# A nanobody against a Flavobacterium DUF3575 protein: how each mutation changes the interface

The target is a DUF3575 domain-containing protein from Flavobacterium; the chain shown may be one domain of it. The binder is a nanobody, a single antibody domain that contacts its target mainly through three loops, CDR1 to CDR3. Both chains are numbered sequentially.

Target sequence: MKPMVHEHPKTFKRVSKMLLFVALFAFQFGHSQEGSDTPAMLAGKNEVRVDLLTLALRTELNLTYEHFLNKDWSVGVFGGYADSQKLNDDFDSGYRNNVPKYEVNPFVRYNLSKSQTSFYFAEAFVSANGGDFKETVRLVDDSGNGYYVNEKSSYSDFGVGAALGYKLYIKEKFGIELLVGFGRNLFNTDKSPDTLSRVGLSLGYRF

Starting nanobody: DVQLQASGGGSVQAGGSLRLSCVASQNIYGFLTLGWYRQVPGSQRERVALILDDFTTYAGSVEGRFTISRDNAKNSIYLQMNNLKPEDSAVYYCRALGFFSYWGQGTQVTVSS

The two are predicted to dock like this:
């Protein structure tokens, strides 16, 4: 029997190099630009955003309002509504026992960079979220025989989480934002999803 | 509360120069935007110059003649006004935009022909 070693550290090196290149690229954007007129200087303290990635790929309507308090801090509210055909079909067929439908996430952000026009940020959020839930229960018929049914209901929960992201303003009024976030539901996780996650690519208008 | 003290106004002949100063009672690093506005009696207050970080923008009528700057160590913003024209005569106000909008008391600039 010939000892052929098929094992390598997988594609880990390639993924690590890709992540390093992405990080270096994002780092360059984070440090690249001061000294030009930008939408942030003329657009004021408010911003509305739509997440184009989730709208196009998952039929999710995700909207955000952000209010800038000063150079470092902002607050806002993220609202999401999802009506995924795949998730609804999986739910109806019993392949999953919950379907997230909505969330409302107040947040606070801190600017990690020196610029207000090209910057990394950290976010903390709370989430009020809910959707559909079902569970299998055992019932007993009039003859004493047990059988199983799926009982459908809705759920709601409250979670907390954090995110990191990057904001770039282009032209005088438009911002592009990439965000990665993670959180946990806290109070009703026997029905709700344990974890909250989000990857977003948003276009915003500053006013 | 944040207080802004504007100074450096005065009278000058056309073609002359003035430098306005505005000192804040708090650290100016934390504001979103700092700027200068001006008002002629009977008219609306108009933007003259804004600074955000190191980015600057100017009203078209003053571009190339006026320069806004900041000194964070002195909690101060400045407006260097060169090649002054009679139409630049106004009361000049500094502004700091942060949690609220804060205004200085104003300083008169008068440019004579």
């Amino acid at each position: 029997m010939k000892p052929m070693v098929h094992e390598h550290p997988k594609t880990f090196k390639r993924v690590s190099k890709m992540l390093l290149f992405v990080a270096l690229f994002a780092f360059q954007f984070g440090h690249s630009q001061e000294g030009s007129d930008t939408p942030a200087m003329l657009a004021g303290k408010n911003e509305v955003r739509v997440d184009l990635l989730t709208l196009a790929l998952r039929t999710e309507l995700n909207l955000t309002y952000e209010h800038f308090l000063n150079k470092d801090w902002s607050v806002g509210v993220f609202g999401g509504y999802a009506d995924s055909q795949k998730l609804n079909d999986d739910f109806d067929s019993g392949y999953r026992n919950n379907v997230p439908k909505y969330e409302v996430n107040p947040f606070v952000r801190y600017n990690l960079s020196k610029s207000q026009t090209s910057f990394y940020f950290a976010e903390a959020f709370v989430s009020a979220n809910g959707g559909d839930f079902k569970e299998t229960v055992r019932l007993v018929d009039d003859s004493g025989n047990g059988y199983y049914v799926n009982e459908k209901s809705s759920y709601s929960d409250f979670g907390v989480g954090a995110a990191l992201g990057y904001k770039l303003y282009i032209k005088e009024k438009f911002g592009i934002e990439l965000l990665v976030g993670f959180g946990r539901n806290l109070f009703n996780t026997d029905k709700s999803p344990d974890t909250l996650s989000r990857v977003g690519l948003s276009l915003g208008y500053r006013f | 509360d944040v207080q802004l003290q504007a100074s450096g106004g005065g009278s000058v002949q056309a073609g002359g120069s003035l430098r306005l100063s505005c000192v804040a009672s708090q650290n100016i690093y934390g504001f979103l935007t700092l700027g200068w506005y001006r008002q002629v009696p009977g008219s609306q207050r108009e933007r003259v110059a804004l600074i955000l970080d190191d980015f600057t923008t100017y009203a078209g009528s003053v571009e190339g003649r006026f320069t806004i700057s900041r000194d964070n160590a002195k909690n101060s913003i400045y407006l260097q006004m060169n090649n002054l024209k009679p139409e630049d005569s106004a009361v000049y106000y500094c502004r700091a935009l942060g949690f609220f909008s804060y205004w200085g008391q104003g300083t008169q600039v008068t440019v004579s022909s």

Every structure and outcome here is a prediction model's view of the interface, not a lab result. Whether any of these designs really binds is unknown.

The target site combines a greasy patch with charged and polar loops. Met41 and Leu42 lie in a helix, Lys45 and Phe68 in strands, and Lys71, Asp72 and the stretch from Ser113 to Thr117 in loops. In the starting model, the nanobody's CDR1 residues Tyr29, Gly30 and Leu32 cover Lys71, Lys45, Phe68 and Asn70. In CDR2, Leu50, Leu52 and Thr57 rest on the helix, while Asp53 forms a salt bridge with Lys71 and hydrogen bonds with Gln116. In CDR3, Leu97, Gly98 and Phe99 meet Lys45 and Leu69.

## Tyr29 to Trp

This variant replaces Tyr29 in CDR1 with Trp, and predicted binding is reduced. In the starting design the Tyr ring lies against target Lys71. With Trp the model finds no reliable placement, so there are no new contacts to compare. Trp is also aromatic but larger, and its extra bulk may be hard to fit here. The starting design remains the running best.

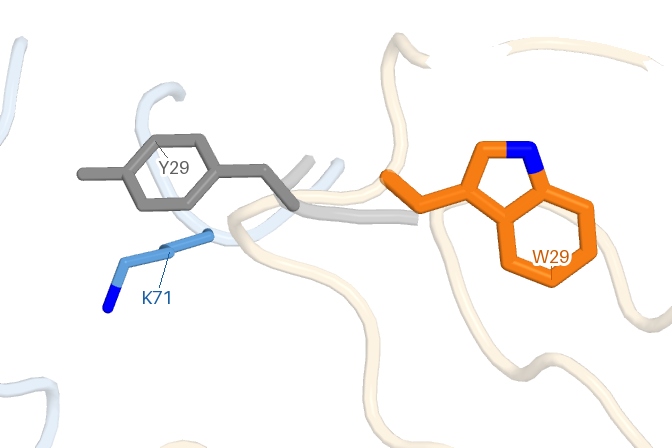
Tyr29 to Trp laid onto the earlier design's pose, with the old side chain in gray, the new one in orange and target Lys71 in blue. These views use one predicted model apiece and draw its polar contacts as dashes; the text follows the consensus of the predictions, so the two can differ.

## Leu32 to Ile with Phe55 to His

One mutation reshapes an aliphatic side chain in CDR1, and the other swaps an aromatic ring in CDR2 for a smaller, polar one. Together they give improved predicted binding. Ile32 keeps everything Leu32 had: packing against Lys45, Phe68 and Asn70, and a hydrogen bond from its backbone to Gln116. His55 loses Phe55's packing on Thr117 and finds no lasting partner. The contacts therefore don't explain the gain, and the pair can't be separated. Both mutations carry forward.

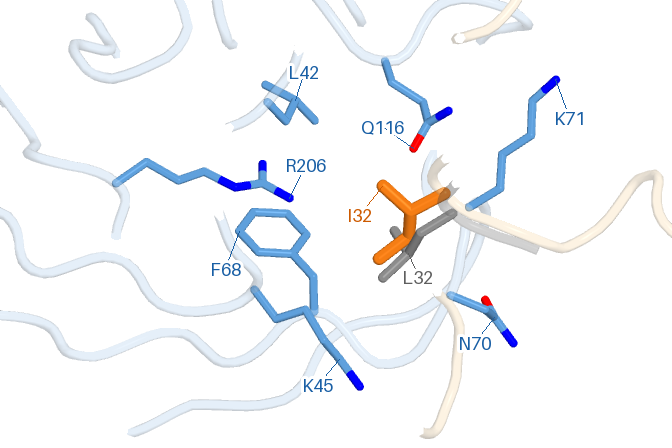
Leu32 to Ile, with target residues including Lys45, Phe68, Asn70 and Gln116.

## Ile32 to Leu with Asp53 to Gly

Here position 32 returns to Leu while Asp53 in CDR2 becomes Gly. Predicted binding is greatly reduced, and no dependable pose emerges. Asp53 had paired its negative charge with Lys71, hydrogen-bonded to both the backbone and side chain of Gln116, and packed on Ser115. Gly has no side chain to do any of this, which probably contributes, although the change at 32 is not isolated. Ile32 and Asp53 stay.

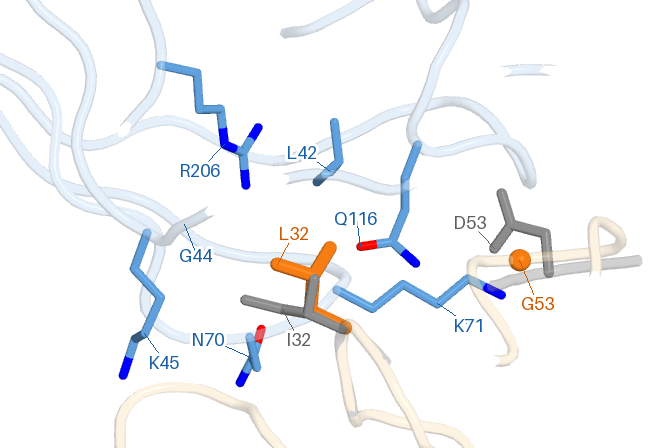
Ile32 to Leu and Asp53 to Gly laid onto the earlier design's pose, with target residues including Lys45, Lys71 and Gln116.

## Phe100 to Asp

In CDR3, Phe100 gives way to Asp, and predicted binding is improved. The contacts hardly account for it, since both side chains only graze Lys45. A negative charge near that lysine's positive one may help, but this is a tentative reading. Asp100 joins the running best.

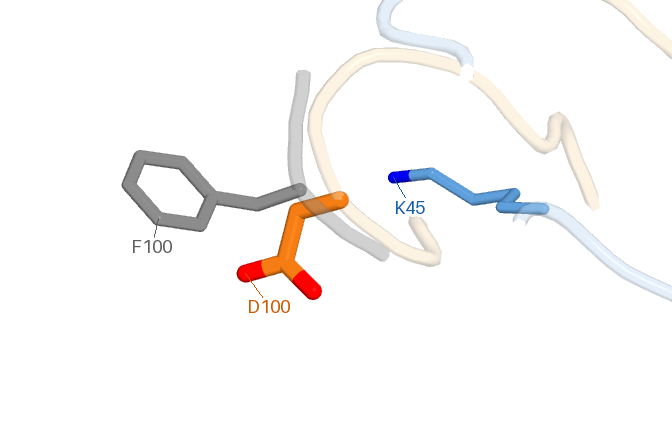
Phe100 to Asp beside target Lys45.

## Gly30 to His

Adding a side chain at position 30 of CDR1, as His, brings another improvement in predicted binding. The backbone hydrogen bond between this residue and Lys71 survives, and His30 adds a hydrogen bond to Asp72. Nearby, Thr33 gains a side-chain hydrogen bond to the backbone of Leu42. The likely benefit is a polar group placed where acidic Asp72 can use it. His30 is carried forward.

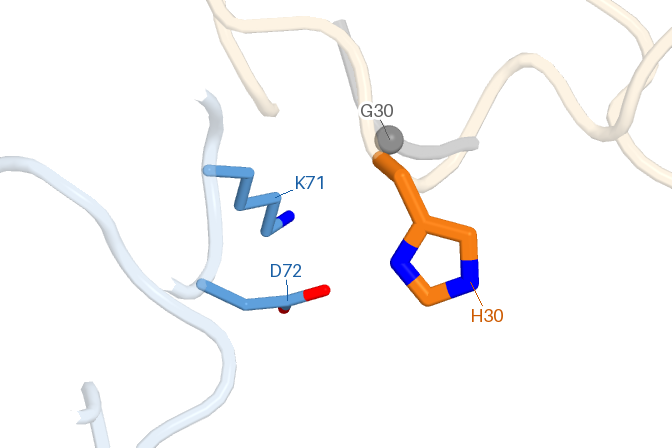
Gly30 to His, with target Lys71 and Asp72.

## Ile32 to Ser with Leu50 to Asp

Two aliphatic residues become polar, one in CDR1 and one in CDR2, and predicted binding falls. Ser32 keeps its backbone hydrogen bond to Gln116 and its packing on Asn70, but loses Lys45 and Phe68. Asp50 gives up Leu50's packing on Leu42 for slight contact with Pro39 and Ala40. The whole pose shifts: His55 now packs on Met41, while Thr33 loses its bond to Leu42 and Phe99 its backbone bond to Lys45. Small or charged side chains probably cover this greasy surface poorly, though the two effects remain entangled. The running best is unchanged.

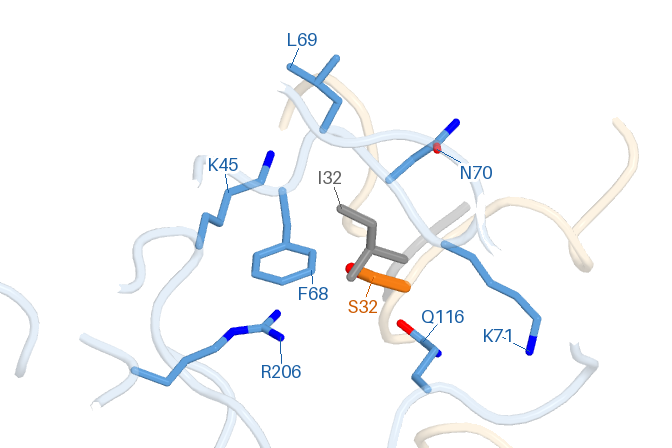
Ile32 to Ser, with target residues including Lys45, Phe68, Asn70 and Gln116.

## His30 to Tyr with Thr33 to Tyr

Both mutations put Tyr into CDR1, and the model predicts weaker binding. Tyr30 retains the backbone bond to Lys71 but packs on Asp72 instead of hydrogen-bonding to it. Tyr33 loses Thr33's packing on Leu42 and its hydrogen bond to that residue's backbone, leaving only light contact with Met41 and Ala43. The lost polar contacts plausibly matter, but neither mutation can be blamed alone. His30 and Thr33 stay.

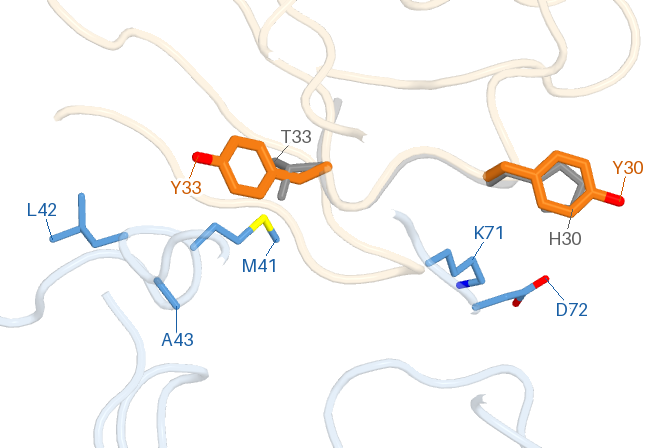
His30 to Tyr and Thr33 to Tyr, with target residues including Leu42, Lys71 and Asp72.

## Tyr29 to Val with Leu52 to Tyr

An aromatic residue leaves CDR1 as another enters CDR2, and predicted binding drops sharply. Val29 merely skims Lys71, where Tyr29 had packed. Tyr52 still touches Leu42 and adds Met41 and Thr117, but loses Gln116, and Ile32 no longer packs on Lys45. Val is probably too small to cover Lys71 as Tyr does; how much Tyr52 contributes is unclear. Neither mutation is kept.

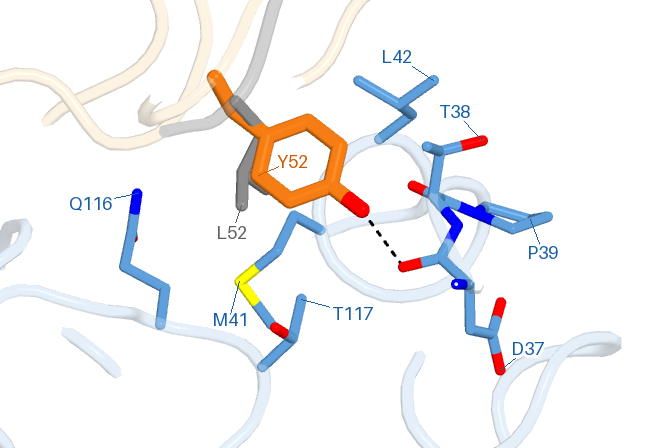
Leu52 to Tyr, with target residues including Met41, Leu42, Gln116 and Thr117.

## Tyr29 to Trp, on the current background

The earlier Trp mutation returns, now alongside His30, Ile32, His55 and Asp100. This time predicted binding is far lower than the running best. Again no trustworthy pose appears, and Tyr29's packing on Lys71 has no confirmed replacement. The same inference holds: Trp may be too bulky here. Tyr29 stays.

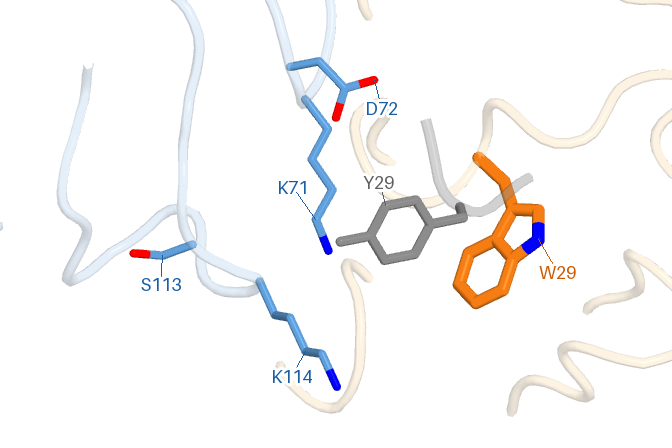
Tyr29 to Trp laid onto the earlier design's pose, with target Lys71, Asp72, Ser113 and Lys114.

## Thr33 to Gly with Leu97 to Arg

CDR1 loses a side chain and CDR3 gains a positive charge; the result is a large loss of predicted binding. Thr33 had packed on Leu42 and hydrogen-bonded to its backbone, while Leu97 had packed on Lys45. The variant yields no pose firm enough to show what replaces them. Arg97 would bring like charge towards Lys45, a plausible problem, but the loss of Thr33 is mixed in. The running best stands.

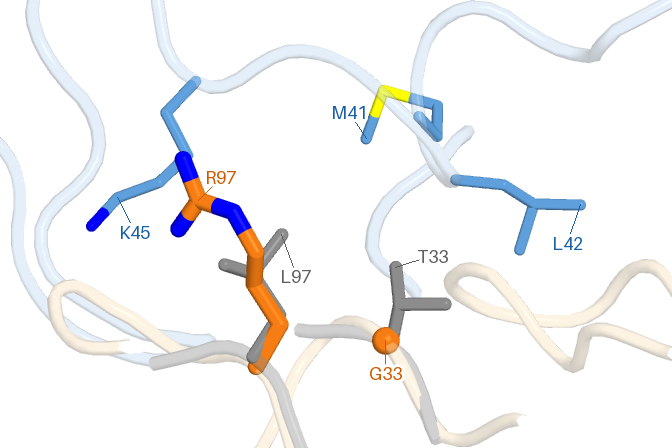
Thr33 to Gly and Leu97 to Arg laid onto the earlier design's pose, with target Met41, Leu42 and Lys45.

## Asp53 to Gln

Gln at position 53 of CDR2 keeps a polar side chain but removes the charge, and predicted binding is much reduced. Asp53's salt bridge with Lys71 and hydrogen bonds with Gln116 give way to an interface the model cannot place confidently. As this is a single mutation, the loss belongs to position 53, and the missing negative charge is the likeliest reason. Asp53 is retained.

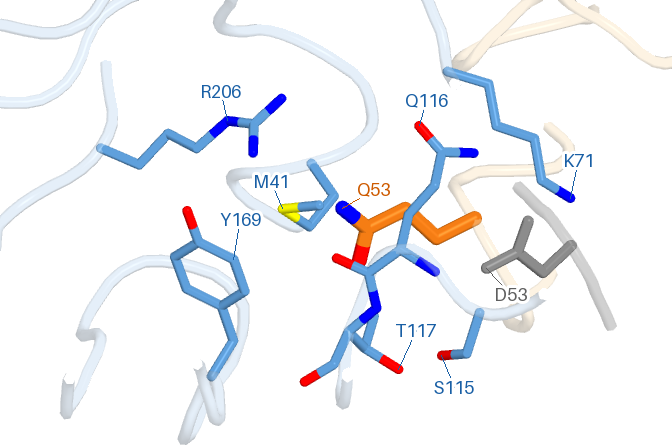
Asp53 to Gln laid onto the earlier design's pose, with target residues including Lys71, Ser115 and Gln116.

## Ile32 to Tyr

Replacing Ile32 with Tyr greatly weakens predicted binding. Ile32 packs among Lys45, Phe68 and Asn70, and the variant offers no reliable pose in its place. Tyr is larger and carries a polar hydroxyl, so it may not suit a spot filled by a compact aliphatic group. Ile32 remains.

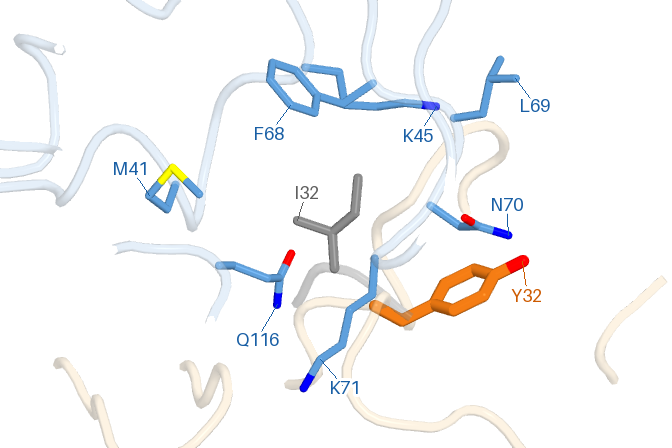
Ile32 to Tyr laid onto the earlier design's pose, with target residues including Lys45, Phe68, Asn70 and Gln116.

## Asp53 to Trp

Asp53 now becomes Trp, large and uncharged, and predicted binding is again far below the running best. No clear pose forms. Trp cannot make a salt bridge with Lys71, which fits the loss seen with uncharged Gln. Asp53 stays in place.

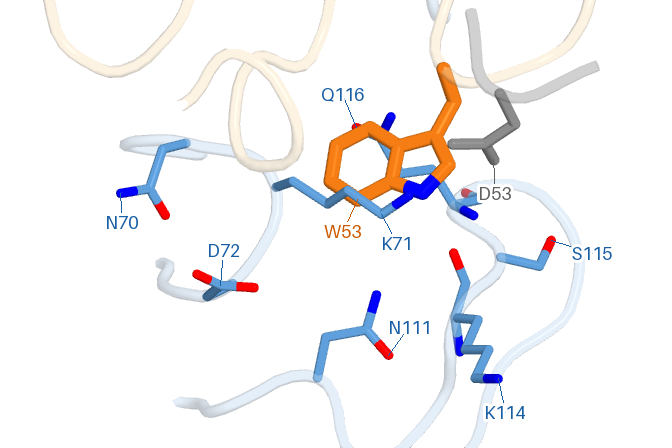
Asp53 to Trp laid onto the earlier design's pose, with target residues including Lys71, Ser115 and Gln116.

## Leu52 to Ile with Gly98 to Asn

This variant reshapes an aliphatic residue in CDR2 and adds a polar side chain in CDR3, at a heavy cost to predicted binding. Ile52 leaves Leu42 and Gln116 for faint contact with Ser36 and Asp37. Asn98 loses Gly98's backbone bond to Lys45, though its side chain bonds to the backbone of Leu69 and it packs on Asn70. The binder shifts, Tyr29 comes off Lys71, and Ile32 trades Lys45 and Phe68 for Leu42 and Lys71. The new contacts evidently don't compensate, but which mutation drives the shift is unknown. Neither is adopted.

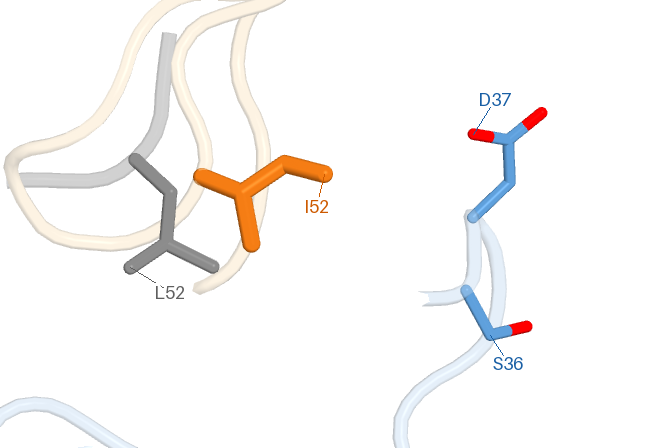
Leu52 to Ile, with the old binder laid onto the new pose and target Ser36 and Asp37 shown.

## Tyr29 to Phe with Leu97 to Phe

Tyr29 loses only its hydroxyl, while Leu97 becomes a larger aromatic. Predicted binding is strongly reduced, without a settled pose. The original residues pack on Lys71 and Lys45 respectively. Phe97 may be too bulky for Leu97's place, but the missing hydroxyl at 29 could matter too. Both original residues stay.

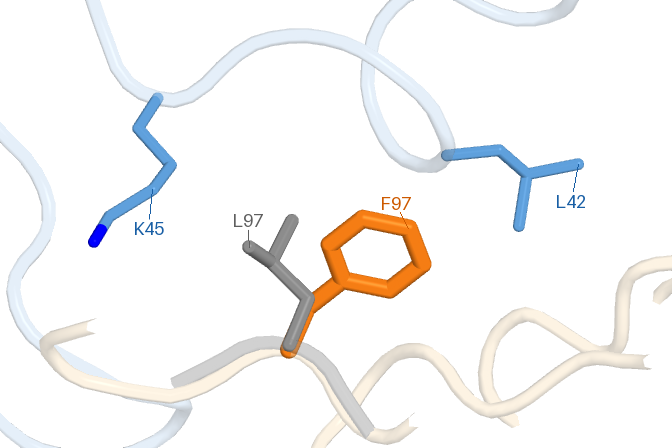
Leu97 to Phe laid onto the earlier design's pose, with target Leu42 and Lys45.

## Ile32 to Gly

Gly removes the side chain at position 32 altogether, and predicted binding collapses relative to the running best. The packing on Lys45, Phe68 and Asn70 has nothing to sustain it, and the model gives no confident arrangement. Losing that aliphatic surface is the probable cause. Ile32 stays.

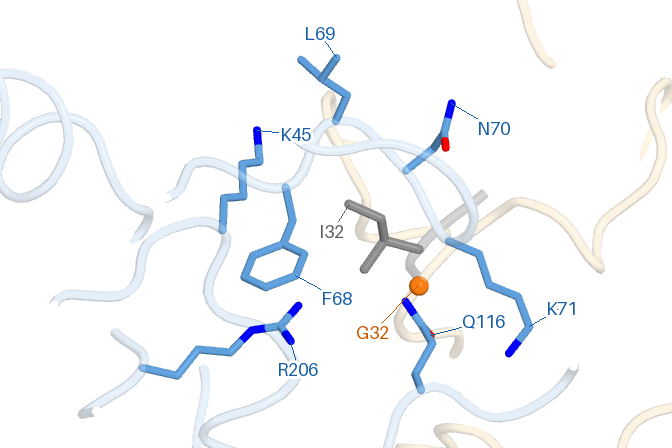
Ile32 to Gly, with target residues including Lys45, Phe68, Asn70 and Gln116.

## The best design overall

The overall best is the running best reached with Gly30 to His, which also carries Leu32 to Ile, Phe55 to His and Phe100 to Asp. Its predicted binding is far better than the starting design's, and its interface is modelled with confidence.

Best nanobody: DVQLQASGGGSVQAGGSLRLSCVASQNIYHFITLGWYRQVPGSQRERVALILDDHTTYAGSVEGRFTISRDNAKNSIYLQMNNLKPEDSAVYYCRALGFDSYWGQGTQVTVSS

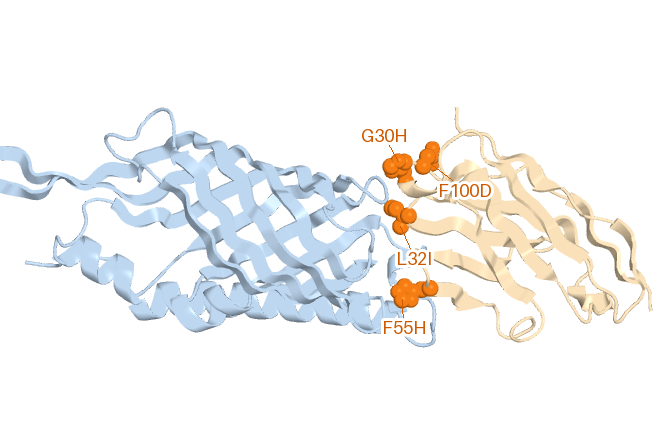
The whole complex, with the target in pale blue, the nanobody in pale orange and the side chains that differ from the start as orange spheres.

## What this target wants from a binder

The predictions favor a negative charge at binder position 53, facing target Lys71 and Gln116. Asp53 is the clearest requirement: Gln and Trp each fail alone, and Gly fails alongside another change.

Position 32 calls for a mid-sized aliphatic side chain over Lys45, Phe68 and Asn70. Tyr and Gly each cost heavily alone, and Ser does poorly in a pair. Ile is in the best design, but its advantage over Leu is never isolated.

At position 29, Tyr is favored against Lys71. Trp loses both times it is tested alone; Val and Phe also lose, but in pairs. At position 30, His improves on Gly and reaches Asp72, while Tyr is less promising, with the doubt that Thr33 changed too.

Around the helix and Lys45, keeping Leu50, Leu52, Thr33, Leu97 and Gly98 is the cautious choice, since every change to them comes in a losing pair. Thr57 and Phe99 also make contacts but are never varied. Asp100 is favored over Phe, for reasons the contacts leave open, and His55 is tolerated at least in company with Ile32.

Above all, the predictions warn against neutralizing Asp53, and against emptying or overfilling position 32.